Recognition of a LytTR-type domain protein by a minibinder

The target was an HTH LytTR-type domain-containing protein from Lactobacillaceae, possibly a single domain of it, and the binder was an 86-residue miniprotein.

Target sequence: MNVVFNIAEQILRPFITINAAKETPDLVHLAKTIDQLANHLTITGTQDKRQRPLSVYQISRFYTEDKHVVCETDDGVYRISERLYELKELLPEGLFVQVSSSELVAVASIRDFELTPTGSYQVNLTTGERTFASRRCMRQLREGLLK

Starting binder: RERKKFRITIVYDGVVYVFDVEAYDLYDPEDDERFRVFRVTASDGRVAFFFFSKNGDFSVFGFAGLFGNPPVFKRLFRLLKKLAKR

Co-folded model of the target and the binder:
Amino acid sequence: MNVVFNIAEQILRPFITINAAKETPDLVHLAKTIDQLANHLTITGTQDKRQRPLSVYQISRFYTEDKHVVCETDDGVYRISERLYELKELLPEGLFVQVSSSELVAVASIRDFELTPTGSYQVNLTTGERTFASRRCMRQLREGLLK
Amino acid sequence: RERKKFRITIVYDGVVYVFDVEAYDLYDPEDDERFRVFRVTASDGRVAFFFFSKNGDFSVFGFAGLFGNPPVFKRLFRLLKKLAKR
């Protein structure tokens, strides 16, 4: 089965179609799985007791703060109900990477990597902000990604 | 530190694939390993990082599912590998 993007200005809301000669039980299961995954393209964020839907594409990173997970966007920081291990399973593959036990970073938000004098990795973000990746996480990223 | 920006165009089966690339070097003294790093942006805005070690090993992250076409990925990889030797 091939997966294809169809990008056009007239498409106001994204959708997925399964094109096949007939409906099979395997295709029905696939459709249900896709529907469950698509519900995680938006994450509910809470700020000042107000809830807002956040697109995963506007989130630069997730990190733990005082036993809670928060996410960072251009509009600010929001508390979310998911834990980091849940996010790793729910988020679209390839959009985020774990840089430490407590932080996920959007790959598109990474400008580059540098080594610090102490030997940790500085992760420079496209916003001008920076964070740090442990050497262990950097080795795991390099070793585990093509399996 | 020298940074290079360039664009790679791959035509495959009548389709044009465009990648914006930024390249730089990175040294990890603990592992005594030198990398040529490529930050690759596809036309849909998705990003992958390619690390090429001087010993011939490589890794990539951010790529899975984003570049969707194994022949295009293979040609991109081969070109980046050649550039990593320079």

The target's site comprised a strand from Arg111 to Thr116, nonpolar residues including Val97, Val107 and Leu141, and the helical arginines Arg135 and Arg142. The binder faced it with strands and loops. All structures and binding outcomes described here were computed, and none was measured. Each trial modified the best design so far, called the reference.

In the first trial, Glu33Met+Arg39Leu+Phe61Tyr sharply decreased predicted affinity. Binder Arg39 had hydrogen-bonded to the target backbone at Ala108 and Ile110, which a leucine side chain cannot do, and binder Phe61 had lain in nonpolar surroundings that might disfavor a hydroxyl. No reliable pose emerged to test either explanation.

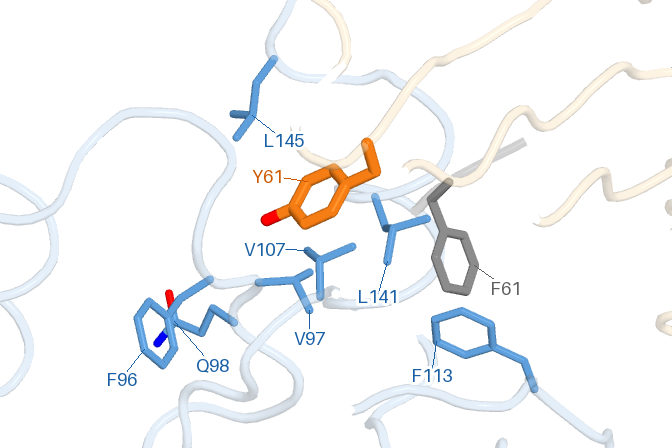
Phe61Tyr near target Val97, Val107 and Phe113, with the old side chain gray, the new one orange and target residues blue. These views use one predicted model apiece and draw its polar contacts as dashes; the text counts only contacts that most of the models share.

Tyr24Phe+Pro29Gly+Glu30Gln+Arg39Phe greatly underperformed in silico, and its placement was uncertain. Phenylalanine lacks the polar groups of binder Tyr24 and Arg39, which had both bonded to the target backbone, so lost hydrogen bonds were a plausible cause.

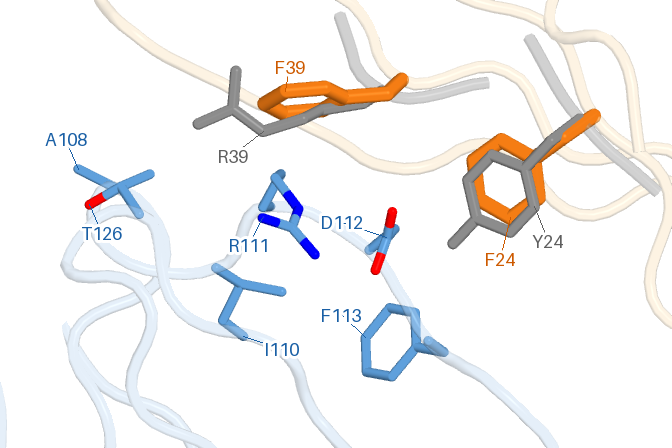
Arg39Phe and Tyr24Phe beside target Ala108, Ile110 and Phe113.

With Tyr24Asn+Leu26Asn+Phe49Gln+Ala64Lys, the modelled interface deteriorated severely. The binder shifted, its Gln49 bonding to the target backbone and its Lys64 pairing with target Glu93. These gains apparently could not offset diminished packing against target Phe113 from binder strand positions 26 and 49.

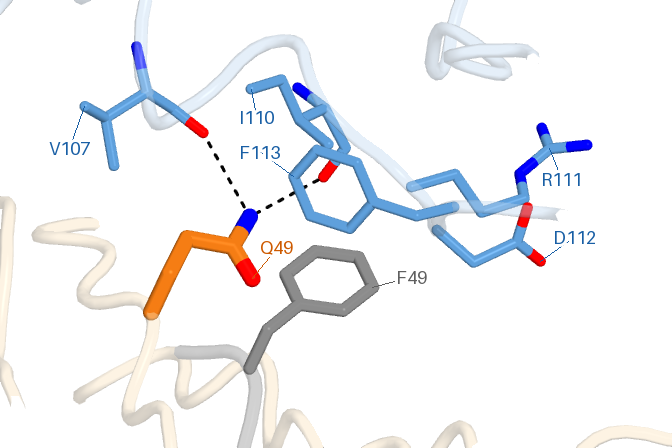
Phe49Gln beside target Val107, Ile110 and Phe113.

Tyr24Glu+Leu26Gln+Val60Leu+Ala64Pro brought a large decrease in predicted affinity. In a displaced pose, binder Glu24 only grazed target Asp112, a like charge. Binder Gln26 bonded to the backbone of target Phe113 but gave up leucine's broad packing, perhaps a poor exchange.

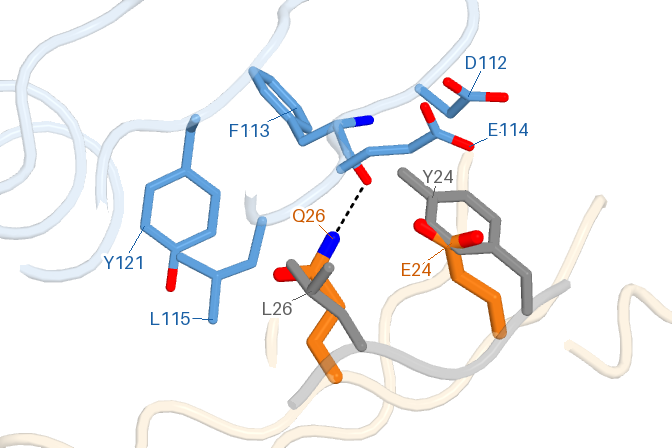
Leu26Gln and Tyr24Glu along target Asp112 to Leu115.

Tyr24Asp+Leu26Trp+Glu30Gln+Val47Ile underperformed by a wide margin in silico. Binder Asp24 had no lasting contact, while Trp26 lay against target Tyr121, Met138 and Arg142. Both positions had thus let go of the target strand, which probably outweighed the new contacts.

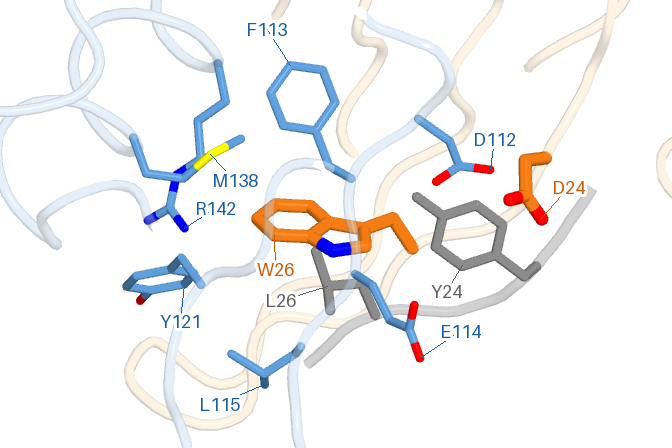
Leu26Trp and Tyr24Asp with target Asp112, Phe113, Tyr121, Met138 and Arg142.

After Phe35Ile+Arg39Gly+Leu66Met, the modelled interface deteriorated markedly. Without a side chain, binder strand position 39 lost its hydrogen bonds and its packing against target Arg111. Binder position 35 also left target Arg142, and either loss could have contributed to the accompanying shift in pose.

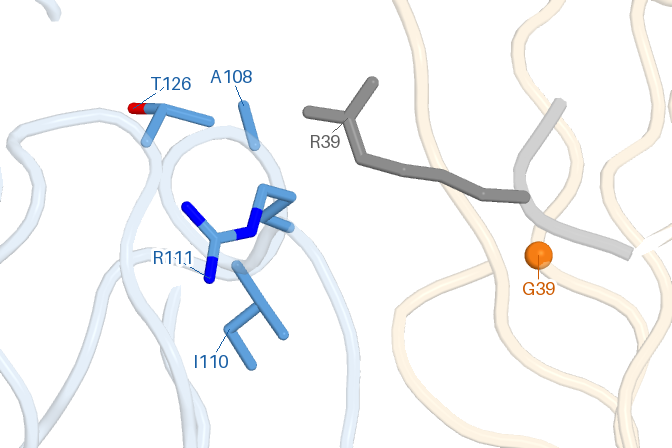
Arg39Gly opposite target Ala108, Ile110 and Arg111.

Arg3Glu+Glu30Gln+Asp31Leu+Glu33Ser left predicted affinity essentially unchanged. The binder's loops surrendered salt bridges to target Asp112, Arg135 and Arg139, although Gln30 hydrogen-bonded to target Arg135. These ion pairs seemed dispensable, as is common where water competes for charged groups. The starting design remained the reference.

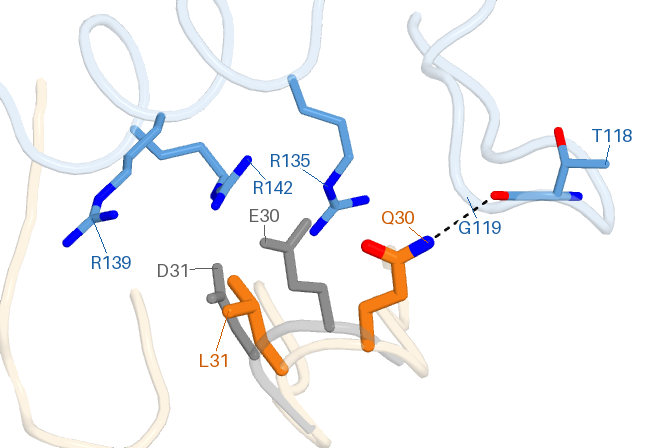
Glu30Gln and Asp31Leu near target Arg135, Arg139 and Arg142.

Arg3Tyr+Phe61Ile+Lys81Arg increased predicted affinity and became the reference. In a binder loop, Tyr3 lay against target Arg111 and Asp112, hydrogen-bonding to the latter. On a binder strand, Ile61 kept contact with target Val97 and reached Leu141 and Arg142, suggesting that a branched aliphatic group suited this patch. Binder Arg81 made no persistent contact, so the other two replacements were likelier contributors, though neither was tested alone.

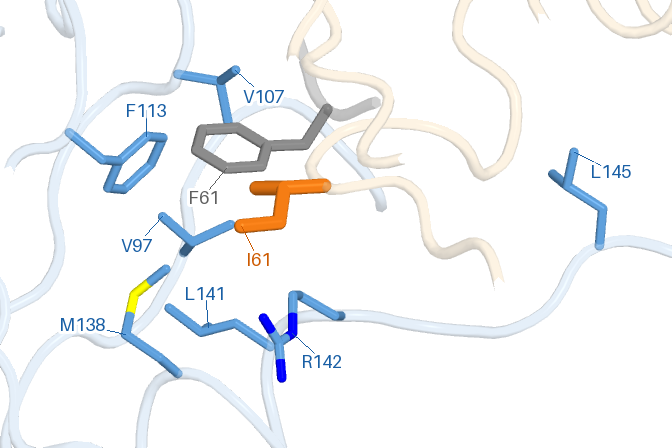
Phe61Ile among target Val97, Phe113, Leu141 and Arg142.

Glu22Gly+Arg39His+Phe51Tyr strongly underperformed the new reference in silico. Binder position 22 lost its salt bridge to target Arg111, and the shorter His39 bonded to the target backbone at Arg111 instead of Ala108 and Ile110. Binder Tyr51 retained the earlier packing, although its hydroxyl could also have carried a cost.

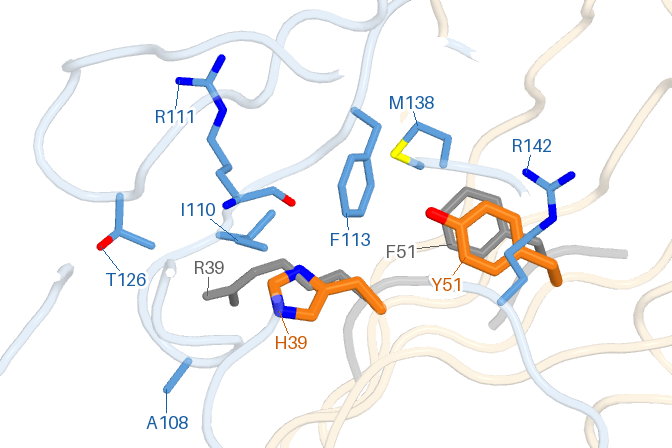
Arg39His and Phe51Tyr with target Ile110, Arg111, Phe113 and Arg142.

Arg1Met+Arg46Asn+Val60Ala+Phe77Val roughly matched the reference in silico and was not retained. Binder Met1 packed against target Asp112 and Glu114 in place of salt bridges, while binder positions 46 and 60 largely withdrew. The original contacts appeared to offer little net advantage.

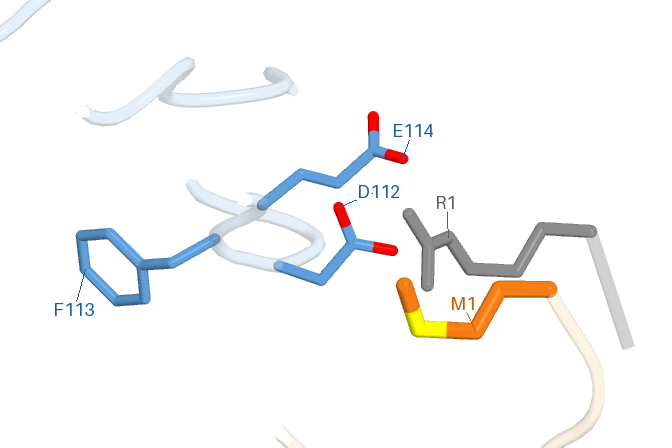
Arg1Met beside target Asp112, Phe113 and Glu114.

With Arg39Glu+Phe51Asp+Phe77Ile, predicted affinity decreased steeply, and no dependable pose was found. In the reference geometry, binder Glu39 would have offered backbone carbonyls no side-chain donor, and Asp51 would have put a charge against target Phe113. Both were plausible liabilities.

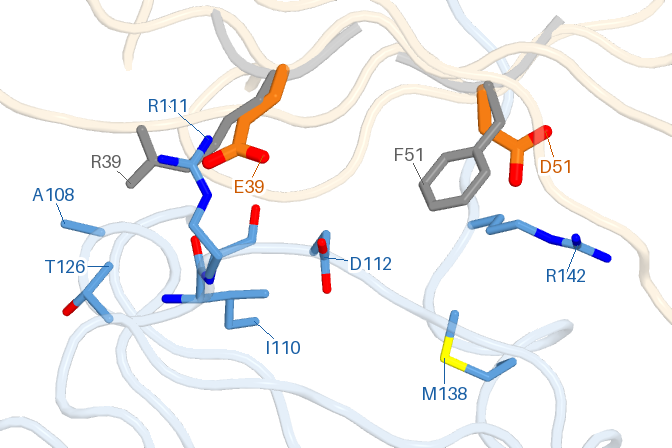
Phe51Asp and Arg39Glu overlaid on the earlier pose, near target Ala108, Ile110, Met138 and Arg142.

Glu22Pro+Phe49Tyr+Phe50Leu+Ser59Glu made the modelled interface deteriorate greatly. Binder Tyr49 added bonds to the target backbone, and Glu59 paired with target Arg142, but also approached the acidic target Glu143. Binder Pro22 lost the salt bridge to target Arg111 and may have disturbed its own strand, since proline lacks a backbone NH.

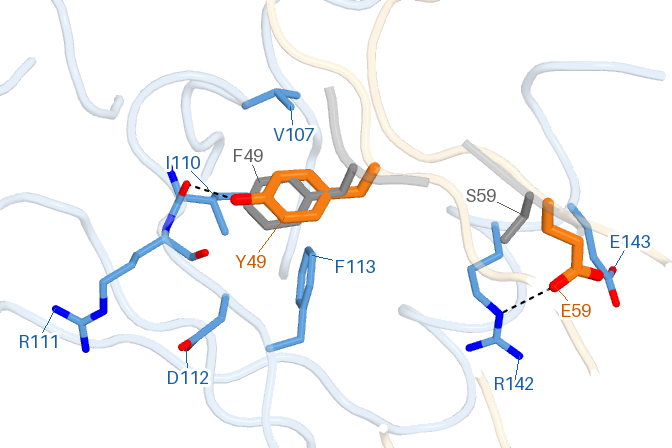
Phe49Tyr and Ser59Glu with target Ile110, Arg111, Arg142 and Glu143.

Glu30Val+Phe35Tyr+Asp57Glu+Phe58Met improved the modelled interface and was carried forward as the reference. Binder Tyr35 kept its ring against target Arg142 and added a hydrogen bond to it, and the unchanged binder Ser59 gained one too. Binder Val30 still packed against target Arg135 without a salt bridge, while binder Glu57 and Met58 made little or no contact. Closer engagement of target Arg142 was a reasonable explanation, though no replacement was isolated.

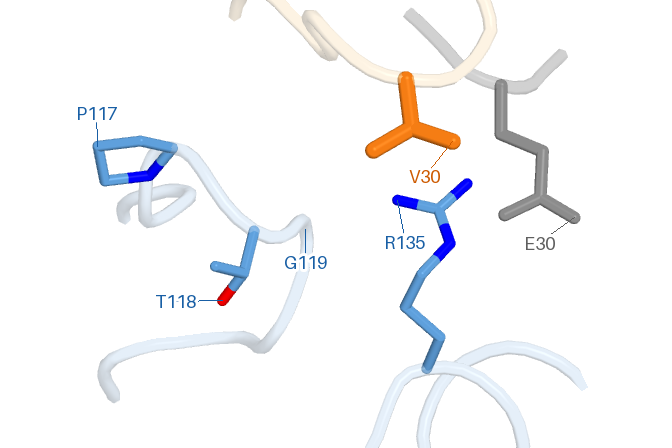
Glu30Val near target Pro117, Thr118, Gly119 and Arg135.

Tyr3Arg+Tyr35Asp+Arg39Glu+Phe63Asn greatly decreased predicted affinity, and the binder could not be placed with any certainty. The replacements removed the rings that binder Tyr3, Tyr35 and Phe63 had laid against target Asp112, Arg142 and Leu145, respectively. The side chain of binder Glu39 also could not donate arginine's hydrogen bonds to the target backbone at Ala108 and Ile110. Any of these losses might have contributed.

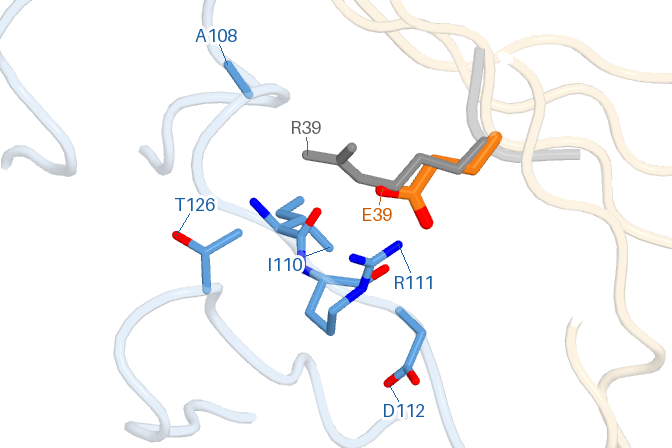
Arg39Glu overlaid on the earlier pose, near target Ala108, Ile110, Arg111 and Asp112.

After Arg1Lys+Pro29Tyr+Gly68Asp+Pro70Met, predicted affinity stayed about level, and the reference was kept. The binder's loop residue Tyr29 bonded to the target backbone at Thr116, Pro117 and Gly119. Packing lost at binder Leu26, Tyr35 and Arg46 may have cancelled any benefit.

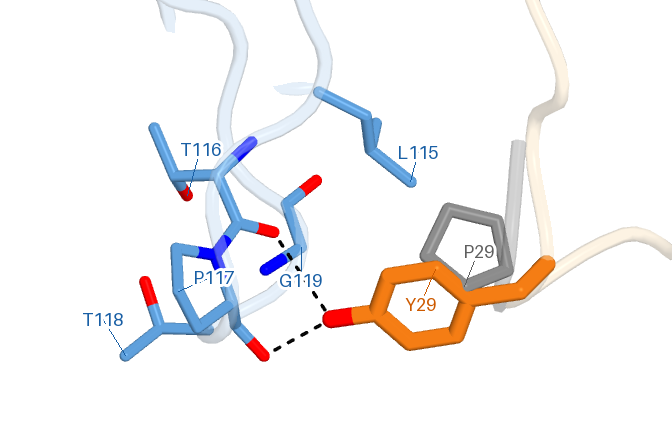
Pro29Tyr along target Leu115 to Gly119.

Tyr27Val+Val47Ile+Phe77Leu underperformed in silico. Binder Ile47 met target Val107 and Ala108 just as valine had, and the other two positions remained marginal or out of contact. Binder Phe49 lost its packing against target Asp112, but the contacts did not clearly explain the decline.

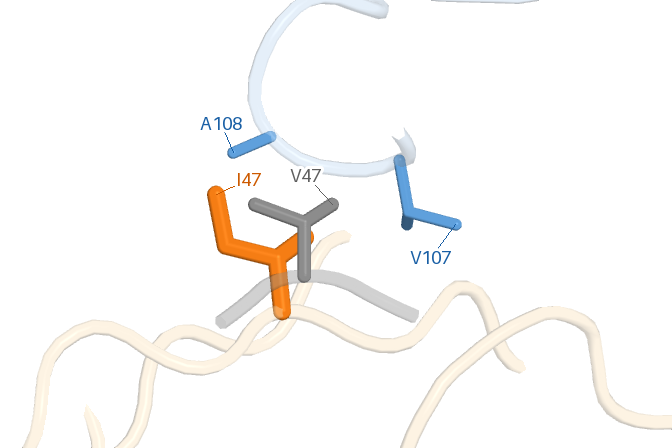
Val47Ile against target Val107 and Ala108.

The best design therefore combined Arg3Tyr+Phe61Ile+Lys81Arg with Glu30Val+Phe35Tyr+Asp57Glu+Phe58Met. It far outperformed the starting binder in silico, and its interface was predicted with confidence.

Final binder: REYKKFRITIVYDGVVYVFDVEAYDLYDPVDDERYRVFRVTASDGRVAFFFFSKNGEMSVIGFAGLFGNPPVFKRLFRLLRKLAKR

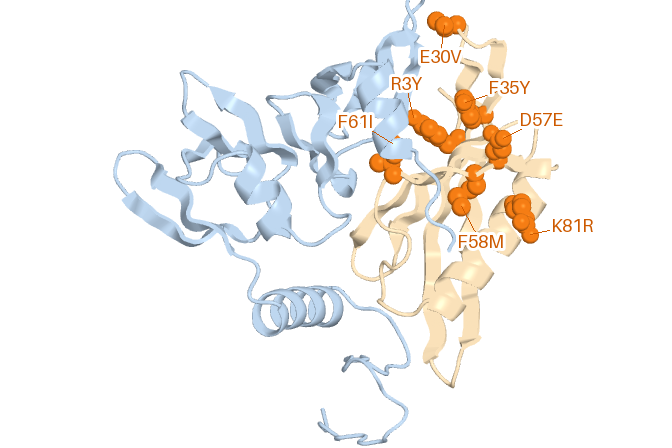
The final complex, with the target pale blue, the binder pale orange and side chains that differ from the start as orange spheres.

Overall, the predictions favored a nonpolar center, with binder Val47, Phe49, Phe51 and Ile61 covering the target surface around Val97, Val107 and Phe113. Beside it they favored a long hydrogen-bond donor, binder Arg39, for the target backbone at Ala108 and Ile110, and binder Tyr24 and Leu26 along the target strand. Every trial that replaced binder position 24, 26, 39, 49 or 51 greatly decreased predicted affinity, although always in company with other replacements. At the edges, the preferred design used binder Tyr3 and Tyr35 to combine packing with hydrogen bonds to target Asp112 and Arg142, respectively.

The predictions tolerated changes of charge at binder loop positions 1, 3, 30 and 31. They disfavored designs that put polar or charged groups in the nonpolar center, gave up binder Arg39, placed glycine or proline at binder strand position 22, or enlarged binder Val47 to isoleucine. Added hydrogen bonds and salt bridges did not rescue designs that lost their packing along the target strand.